# Nanobody variants against ribosomal protein cS23

The target was the eukaryotic small ribosomal subunit protein cS23: MQKFVWKVVCLENKIAICLDQQLADKTSPVTEYFFWPQSDAWDELNKLLESKPWITLSNRIFVLNILTDLINYWDEKKSFDQSDWPLLKEKFPDVVFIYIK

The starting nanobody, numbered sequentially along its chain, was: QVQLVESGGGLVQAGGSLKVSCAASGRTFKRLPMAWFRQAPGKEREFVSGIEVLGQTSYADSVKGRFTISRDNTKNTVSLQMDSLKPEDTAVYYCAALKWTIGDIRDPENMNYWGQGTQVTVSS

A model of the two together, with the target as the first chain:
């Protein structure tokens, strides 16, 4: 069973987003990082995942629905500060948030 | 707040065509699952058609093959092309949207945002 994990680096006035695949006790990158909102990370990640035939349609829908909800939530808040982490983990338990500074 | 703005309603003869459109405005929620519902006088609001963020479409049985939902992903605008219209299609058509992708797009009680509605009247 394929398992995918979004990784989100929380930066000043933006987020960087990539998808990893979890295999046993390790993860490996599926995508590079894309930025939101200064770049259209949603569109770039959607196109990239569609181009990977080994990712099933149901898994693609599942992970992109999470990405959609995440990006819409970021657009409401305009930032993901360290103080937001408890709520972010509650709303997005399948997303790994990384705070740099 | 997200605001939904419908346009394109009107009066049309049976067998004719009409296109209604809906845009999310006022906030940055441009990627929402969206649906059309309709309500005729004295009836409950019913699902007509929906479109998920990734473009997956659904239709009520009564409109399948006659209505086509489409979206412009860059503008988060959803349109409903209604062909072969019947008097039974006369209703106020409402655009609706989910705040989160996990809701059932067919269920009006799951919708977080509603437009004001646009009247479609089909005369015989």
């Amino acid at each position: 069973m394929q398992k995918f994990v979004w990784k989100v680096v929380c930066l000043e006035n933006k987020i960087a987003i990539c998808l990893d695949q979890q295999l046993a006790d390790k993860t490996s990158p599926v995508t590079e990082y894309f930025f939101w909102p200064q770049s259209d990370a949603w569109d770039e990640l959607n196109k990239l995942l569609e181009s990977k035939p080994w990712i099933t349609l149901s898994n693609r829908i599942f992970v992109l629905n999470i990405l959609t909800d995440l990006i819409n939530y970021w657009d409401e808040k305009k930032s993901f500060d360290q103080s937001d982490w408890p709520l972010l983990k509650e709303k997005f338990p399948d997303v790994v948030f990384i705070y740099i500074k | 707040q997200v605001q939904l703005v419908e346009s394109g309603g009107g009066l049309v003869q049976a067998g004719g065509s009409l296109k209604v459109s809906c845009a999310a405005s006022g906030r940055t929620f441009k990627r929402l699952p969206m649906a059309w519902f309709r309500q005729a006088p004295g009836k409950e609001r019913e699902f007509v058609s929906g479109i998920e963020v990734l473009g997956q479409t659904s239709y009520a049985d009564s409109v399948k093959g006659r209505f086509t939902i489409s979206r412009d992903n860059t503008k988060n605008t959803v349109s409903l092309q209604m062909d072969s219209l019947k008097p039974e299609d006369t209703a106020v058509y409402y655009c609706a949207a989910l705040k989160w992708t996990i809701g059932d797009i067919r269920d009006p009680e799951n919708m977080n945002y509603w437009g004001q509605g646009t009247q479609v009247t089909v005369s015989s």

All structures and binding outcomes here were computed, and none was measured.

1. Once Thr28Glu, Phe29Tyr, Trp100Phe and Thr101Val were made, the predicted interaction was severely undermined relative to the starting nanobody, the first reference. No reliable pose emerged. Binder Phe29 had rested on target Asn72, Trp100 on target Asp69 and Tyr73, and Thr101 had hydrogen-bonded to target Asp69 and the Asn65 backbone. Valine lacks threonine's hydroxyl, a plausible cost, though no edit was isolated.

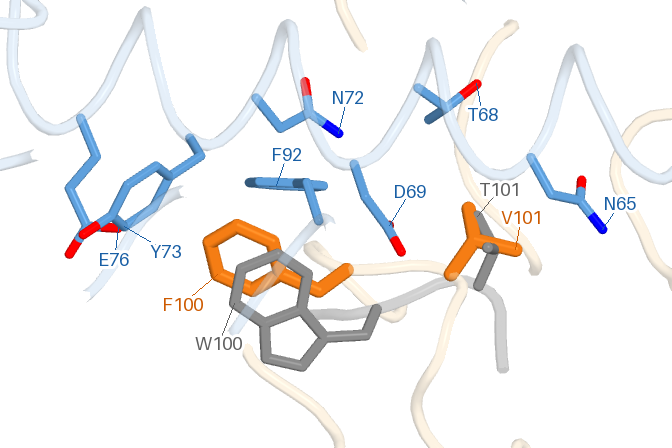
Thr101Val and Trp100Phe near target Asn65, Asp69 and Tyr73, with old side chains gray, new ones orange and target residues blue. These views use one predicted model apiece and draw its polar contacts as dashes; the text follows the consensus of the predictions, so the two can differ.

2. The next mutant combined Thr28Phe, Arg31Lys, Leu32Ile and Leu54Tyr, and was predicted to bind far more loosely than the reference. Binder Arg31 had lain against target Trp42, and Leu54 against target Trp42, Ile61 and Leu64. With no dependable model of the new complex, the loss could not be traced to one edit.

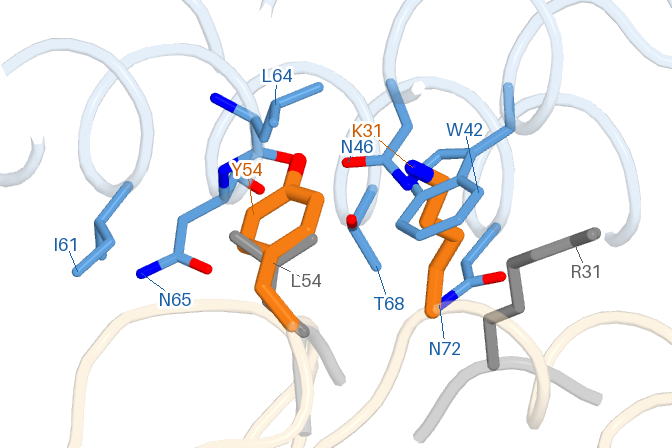
Arg31Lys and Leu54Tyr, overlaid on the reference pose near target Trp42, Ile61 and Leu64.

3. If given Glu52Gln, Lys99Arg, Trp100Thr and Ile102Leu, the binder was expected to bind more strongly, and this mutant became the reference. Binder Arg99 kept the salt bridge to target Glu76, while Arg27 gained contact with target Trp36. Yet Thr100 only grazed target Asp69, and Thr101 lost its bond to the target Asn65 backbone. The contacts did not readily explain the gain, but the large ring at position 100 was evidently dispensable.

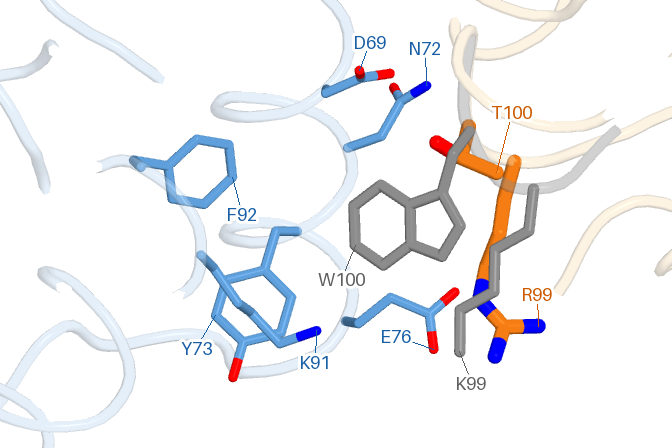
Lys99Arg and Trp100Thr beside target Asp69, Tyr73 and Glu76.

4. The predicted outcome of Arg27Tyr, Arg31His, Thr101Val and Leu102Phe was a greatly destabilized complex with no credible pose. In the reference, binder Arg31 lay against target Trp36, Trp42 and Ile71, hydrogen-bonded to Asn72 and formed a salt bridge with Asp75. Histidine, shorter and mostly neutral, probably could not do the same, although the hydroxyl at binder position 101 was also removed.

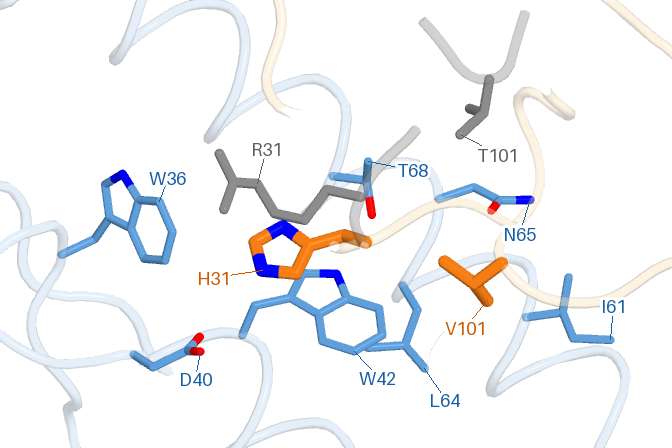
Arg31His and Thr101Val with target Trp36, Trp42 and Thr68.

5. Once Arg27Tyr, Leu54Arg, Leu102Tyr and Tyr113Met were introduced, the modelled interaction was badly weakened and the pose became uncertain. Binder Arg27 had contacted target Trp36 and the Pro37 backbone. Binder position 54 now carried a charge where leucine had met the nonpolar target residues Ile61 and Leu64, one possible cause among several.

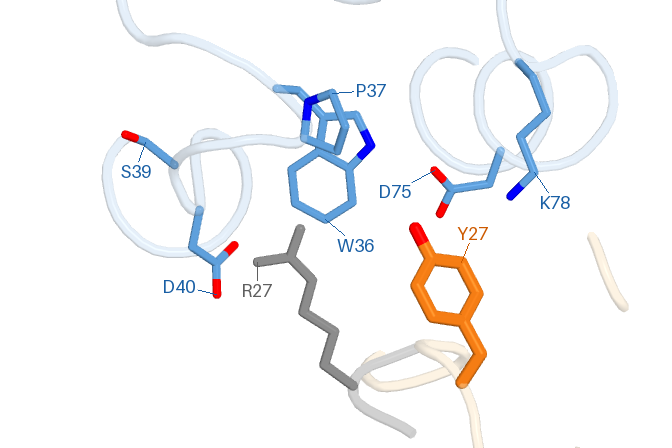
Arg27Tyr, overlaid on the reference pose near target Trp36 and Pro37.

6. Thr28Ser, Lys30Met, Val53Trp and Gln56Phe were evaluated together and gave a much looser predicted binder, which could not be placed reliably. Binder Lys30 had formed salt bridges with target Asp40 and Asp43, which neutral methionine cannot do. Tryptophan may also have been too bulky where binder Val53 had met target Trp42.

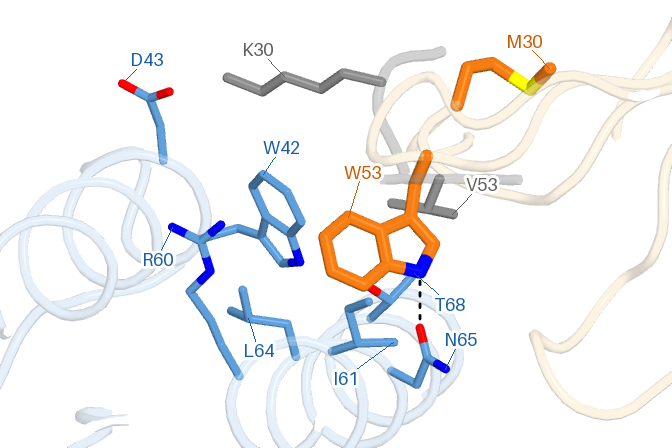
Val53Trp and Lys30Met near target Trp42 and Asp43.

7. If edited by Val53Ser alone, the binder was expected to bind far less strongly. Valine had rested against target Trp42, and no trustworthy pose was found with serine. The small polar side chain presumably covered the indole poorly, or failed to support its own loop, CDR2.

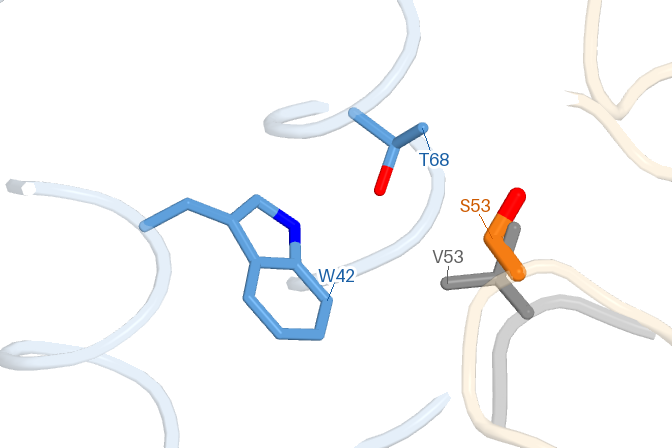
Val53Ser beside target Trp42 and Thr68.

8. The computed outcome of Thr28Tyr, Leu54Met, Thr101Tyr and Leu102Arg was severe destabilization, with no settled pose. Binder Thr101 had fitted closely against target Asn65, Thr68 and Asp69. A tyrosine ring might not fit there, but the accompanying edits left this unproven.

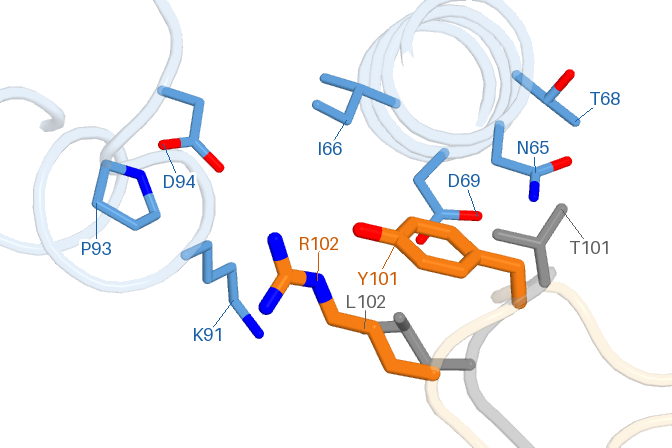
Thr101Tyr and Leu102Arg near target Asn65, Thr68, Asp69 and Lys91.

9. Once Leu54Asn was made, the predicted interaction was greatly undermined and no convincing pose remained. Asparagine is close to leucine in size but polar. The result suggested that target Ile61 and Leu64, which leucine had covered, needed a hydrophobic partner.

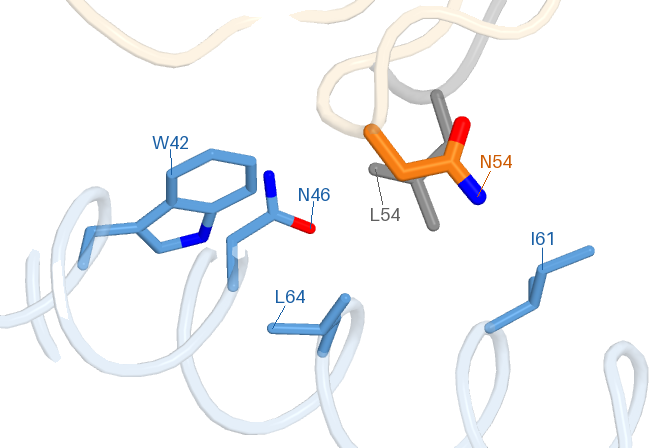
Leu54Asn facing target Ile61 and Leu64.

10. The single edit Arg99Leu yielded a looser predicted binder than the reference. The salt bridge to target Glu76 disappeared, and leucine merely brushed target Asp69, Asn72 and Glu76. The pose survived, so the charge pair appeared to add strength without being essential for docking.

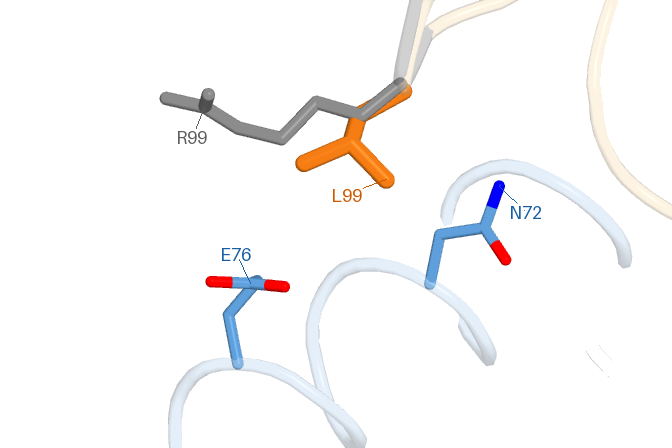
Arg99Leu beside target Asn72 and Glu76.

11. If edited by Leu54Tyr alone, the binder was expected to bind more strongly, and the edit was carried into the reference. Leucine had touched target Ile61 and Leu64; tyrosine lay against target Trp42, Asn46, Leu64 and Asn65 and hydrogen-bonded to Asn46 and Thr68. Its ring probably preserved nonpolar cover while its hydroxyl reached polar neighbors. Binder Gln56 settled against target Ile61, and Val53 left target Trp42. Tyrosine itself was therefore unlikely to explain the loss in mutant 2.

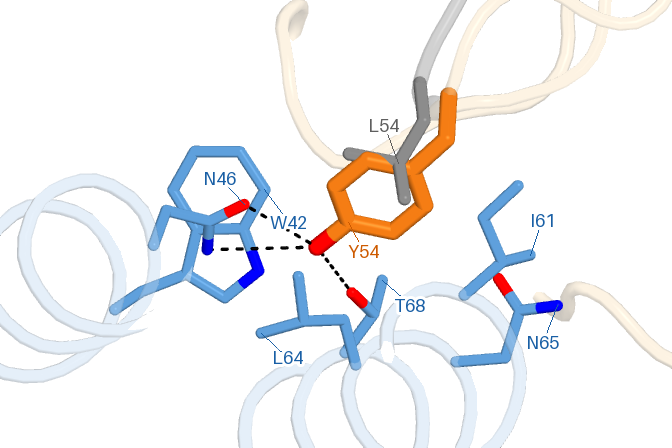
Leu54Tyr among target Trp42, Asn46, Leu64 and Thr68.

12. The predicted outcome of Gln52Lys, Tyr54Leu, Thr100Ser and Glu109Gly was a less stable complex. Binder Leu54 returned to target Ile61 and Leu64, giving up tyrosine's hydrogen bonds. Binder positions 52 and 109 made no lasting contact, and Ser100, like threonine, only skimmed target Asp69. The reversal at position 54 was the most visible explanation, though it was not isolated.

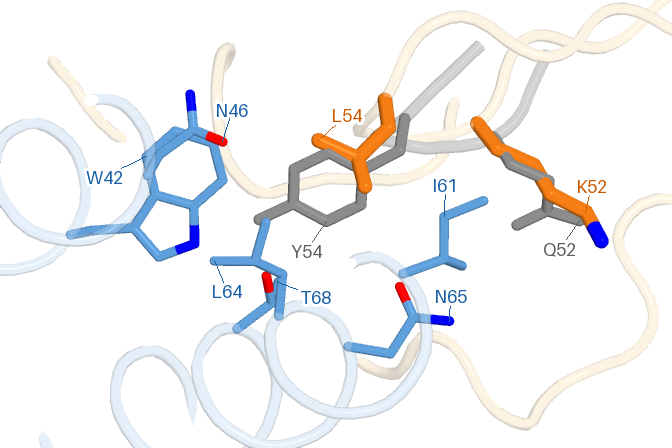
Tyr54Leu and Gln52Lys with target Asn46, Ile61 and Leu64.

13. Once Tyr54Leu, Thr100Ser, Leu102Lys and Glu109Gly were combined, the modelled interaction was far weaker, although a pose persisted. Tyrosine's hydrogen bonds were lost again, and binder Lys102 lightly touched target Asp69 and Lys91. Repulsion between the lysines might explain the steeper fall than in mutant 12, but the two also differed at binder position 52.

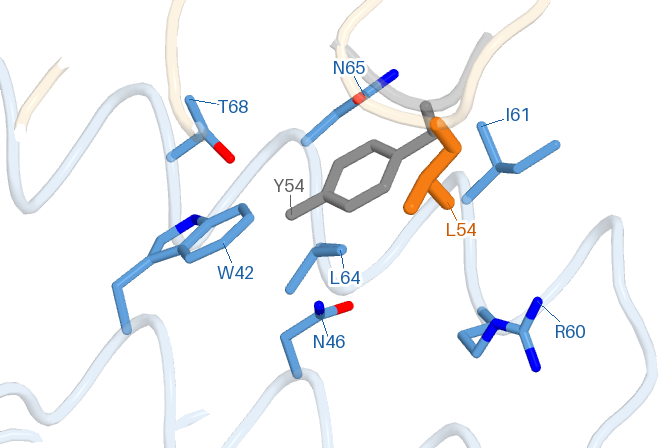
Tyr54Leu near target Asn46, Ile61, Leu64 and Thr68.

14. Thr28Asn, Tyr54Ala, Thr100Trp and Thr101Ser together produced a far looser predicted binder with no reliable pose. Alanine could hardly fill the space tyrosine had occupied beside target Trp42 and Leu64. Serine kept a hydroxyl at binder position 101 but lacked threonine's methyl group. Either change could have contributed.

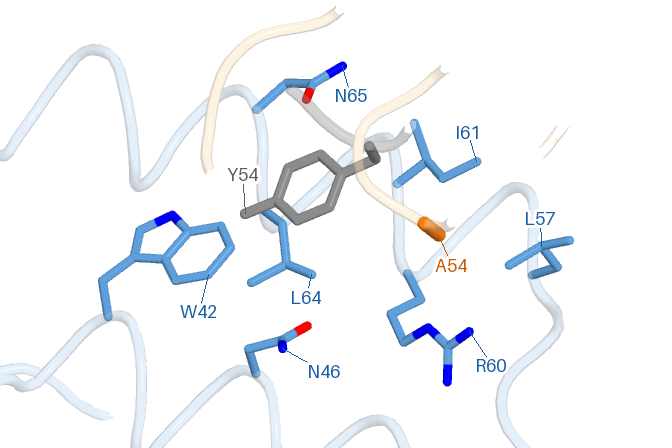
Tyr54Ala near target Trp42, Asn46 and Leu64.

15. If given Arg27Val, Thr28Ala, Pro33Gly and Leu102Tyr, the binder was expected to bind more strongly, and this mutant became the reference. Binder Tyr102 lay against target Asp69, which leucine had only grazed. The edited CDR1 positions made no lasting contact, Tyr54 lost its hydrogen bond to target Thr68, and Gln56 left target Ile61. The broader ring at position 102 may have helped, as may a change in CDR1 flexibility; the effects were not separated.

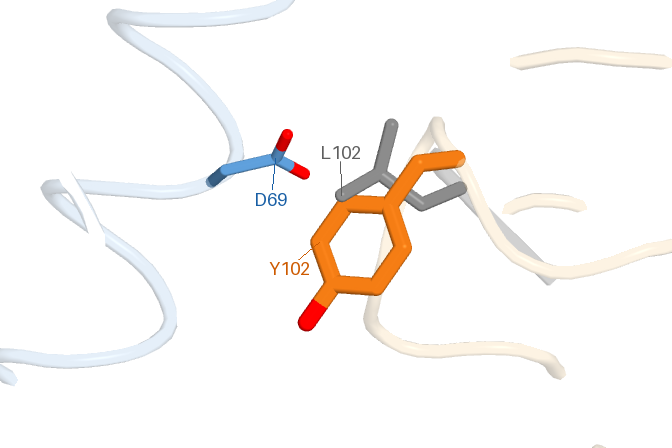
Leu102Tyr beside target Asp69.

16. The computed outcome of Tyr54Leu alone was a complex of about unchanged stability, and the reference kept tyrosine. The hydrogen bond to target Asn46 was lost, but leucine covered target Ile61 and Leu64, and binder Val53 gained contact with target Trp42 and Thr68. Tyrosine's advantage thus seemed to depend on the background, perhaps because its bond to Thr68 had already gone.

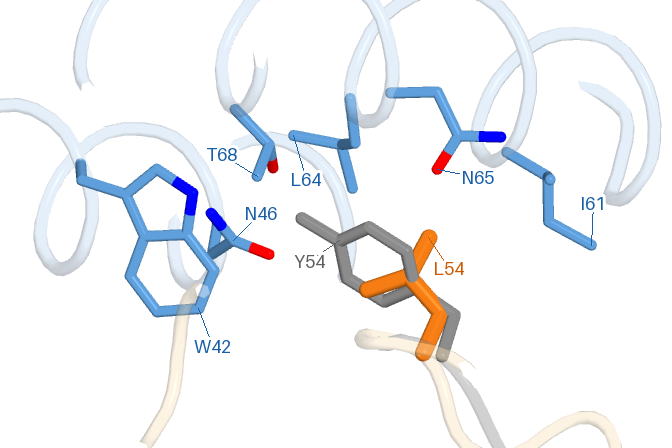
Tyr54Leu among target Trp42, Asn46, Ile61 and Leu64.

17. Once Tyr54Asp was made, the predicted interaction was severely undermined, leaving no credible pose. Tyrosine had contacted target Asn46 and Leu64. A short carboxylate was probably costly to bury there, echoing the result with asparagine.

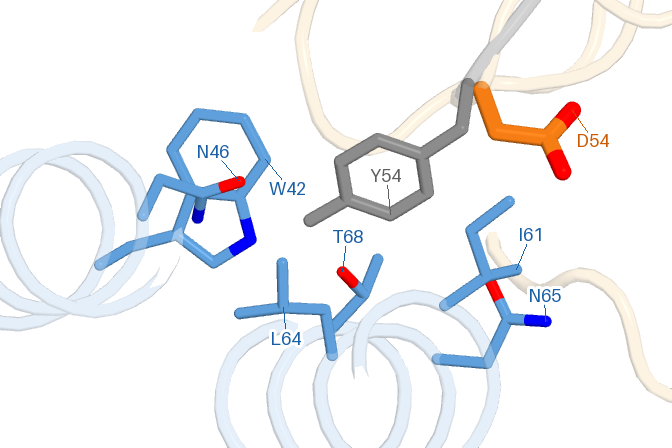
Tyr54Asp, overlaid on the reference pose near target Asn46 and Leu64.

18. The mutant carrying Arg31Lys, Tyr54Ile, Arg99Val and Thr101Ser was predicted to bind much more loosely and could not be docked with confidence. Valine at binder position 99 could not pair with target Glu76. Lysine kept the charge at position 31 but lacked the flat guanidinium group that likely suited target Trp36, Asn72 and Asp75. The share of each edit remained unknown.

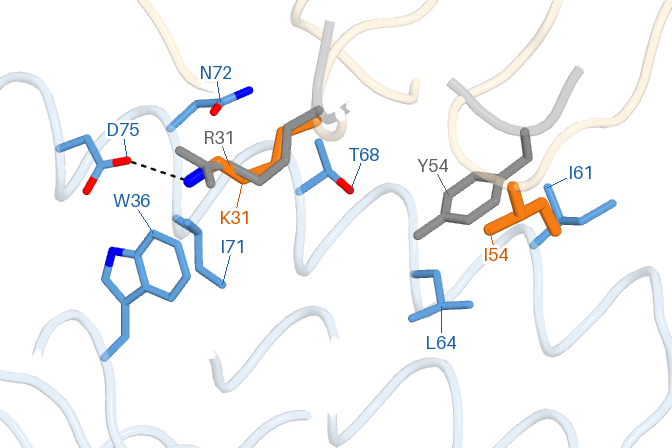
Arg31Lys and Tyr54Ile with target Trp36, Leu64, Asn72 and Asp75.

19. If edited by Arg31Tyr, Arg99Lys, Thr101Asp and Tyr102Thr, the binder was expected to bind far less strongly, and no dependable pose was obtained. Binder Tyr31 could not form the salt bridge to target Asp75, and Asp101 would bring a negative charge up to target Asp69. Both seemed likelier causes than Lys99, which had paired with target Glu76 in the starting design.

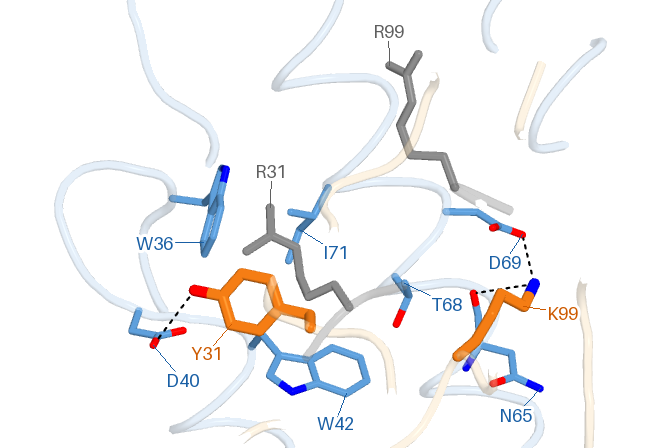
Arg31Tyr and Arg99Lys with target Trp36, Asp69 and Ile71.

The best design was mutant 15, predicted to bind far better than the start and with a confidently modelled interface: QVQLVESGGGLVQAGGSLKVSCAASGVAFKRLGMAWFRQAPGKEREFVSGIQVYGQTSYADSVKGRFTISRDNTKNTVSLQMDSLKPEDTAVYYCAALRTTYGDIRDPENMNYWGQGTQVTVSS

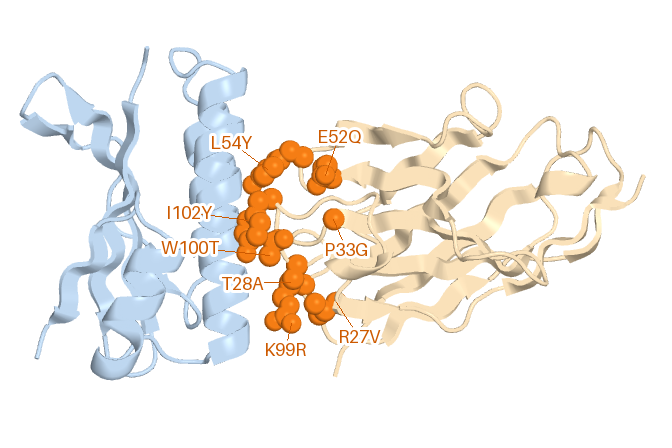
The final complex, with the target pale blue, the binder pale orange and side chains that differ from the start as orange spheres.

The predictions favored positive binder residues opposite the target's acids: Lys30 at Asp40 and Asp43, Arg31 at Asp75, and Arg99 at Glu76. Binder Arg31 also engaged target Trp36, Trp42, Ile71 and Asn72. In CDR3, they favored a small, hydrogen-bonding Thr101 against target Asp69, with Tyr102 alongside. Every mutant that replaced Lys30, Arg31 or Thr101 fared far worse, though always with other edits present.

The clearest evidence came from single edits. These favored valine over serine at binder position 53, arginine over leucine at 99, and tyrosine or leucine at 54, facing target Leu64. The changes to avoid, on these predictions, were small polar or acidic side chains on that hydrophobic patch and loss of the positive charge opposite target Glu76.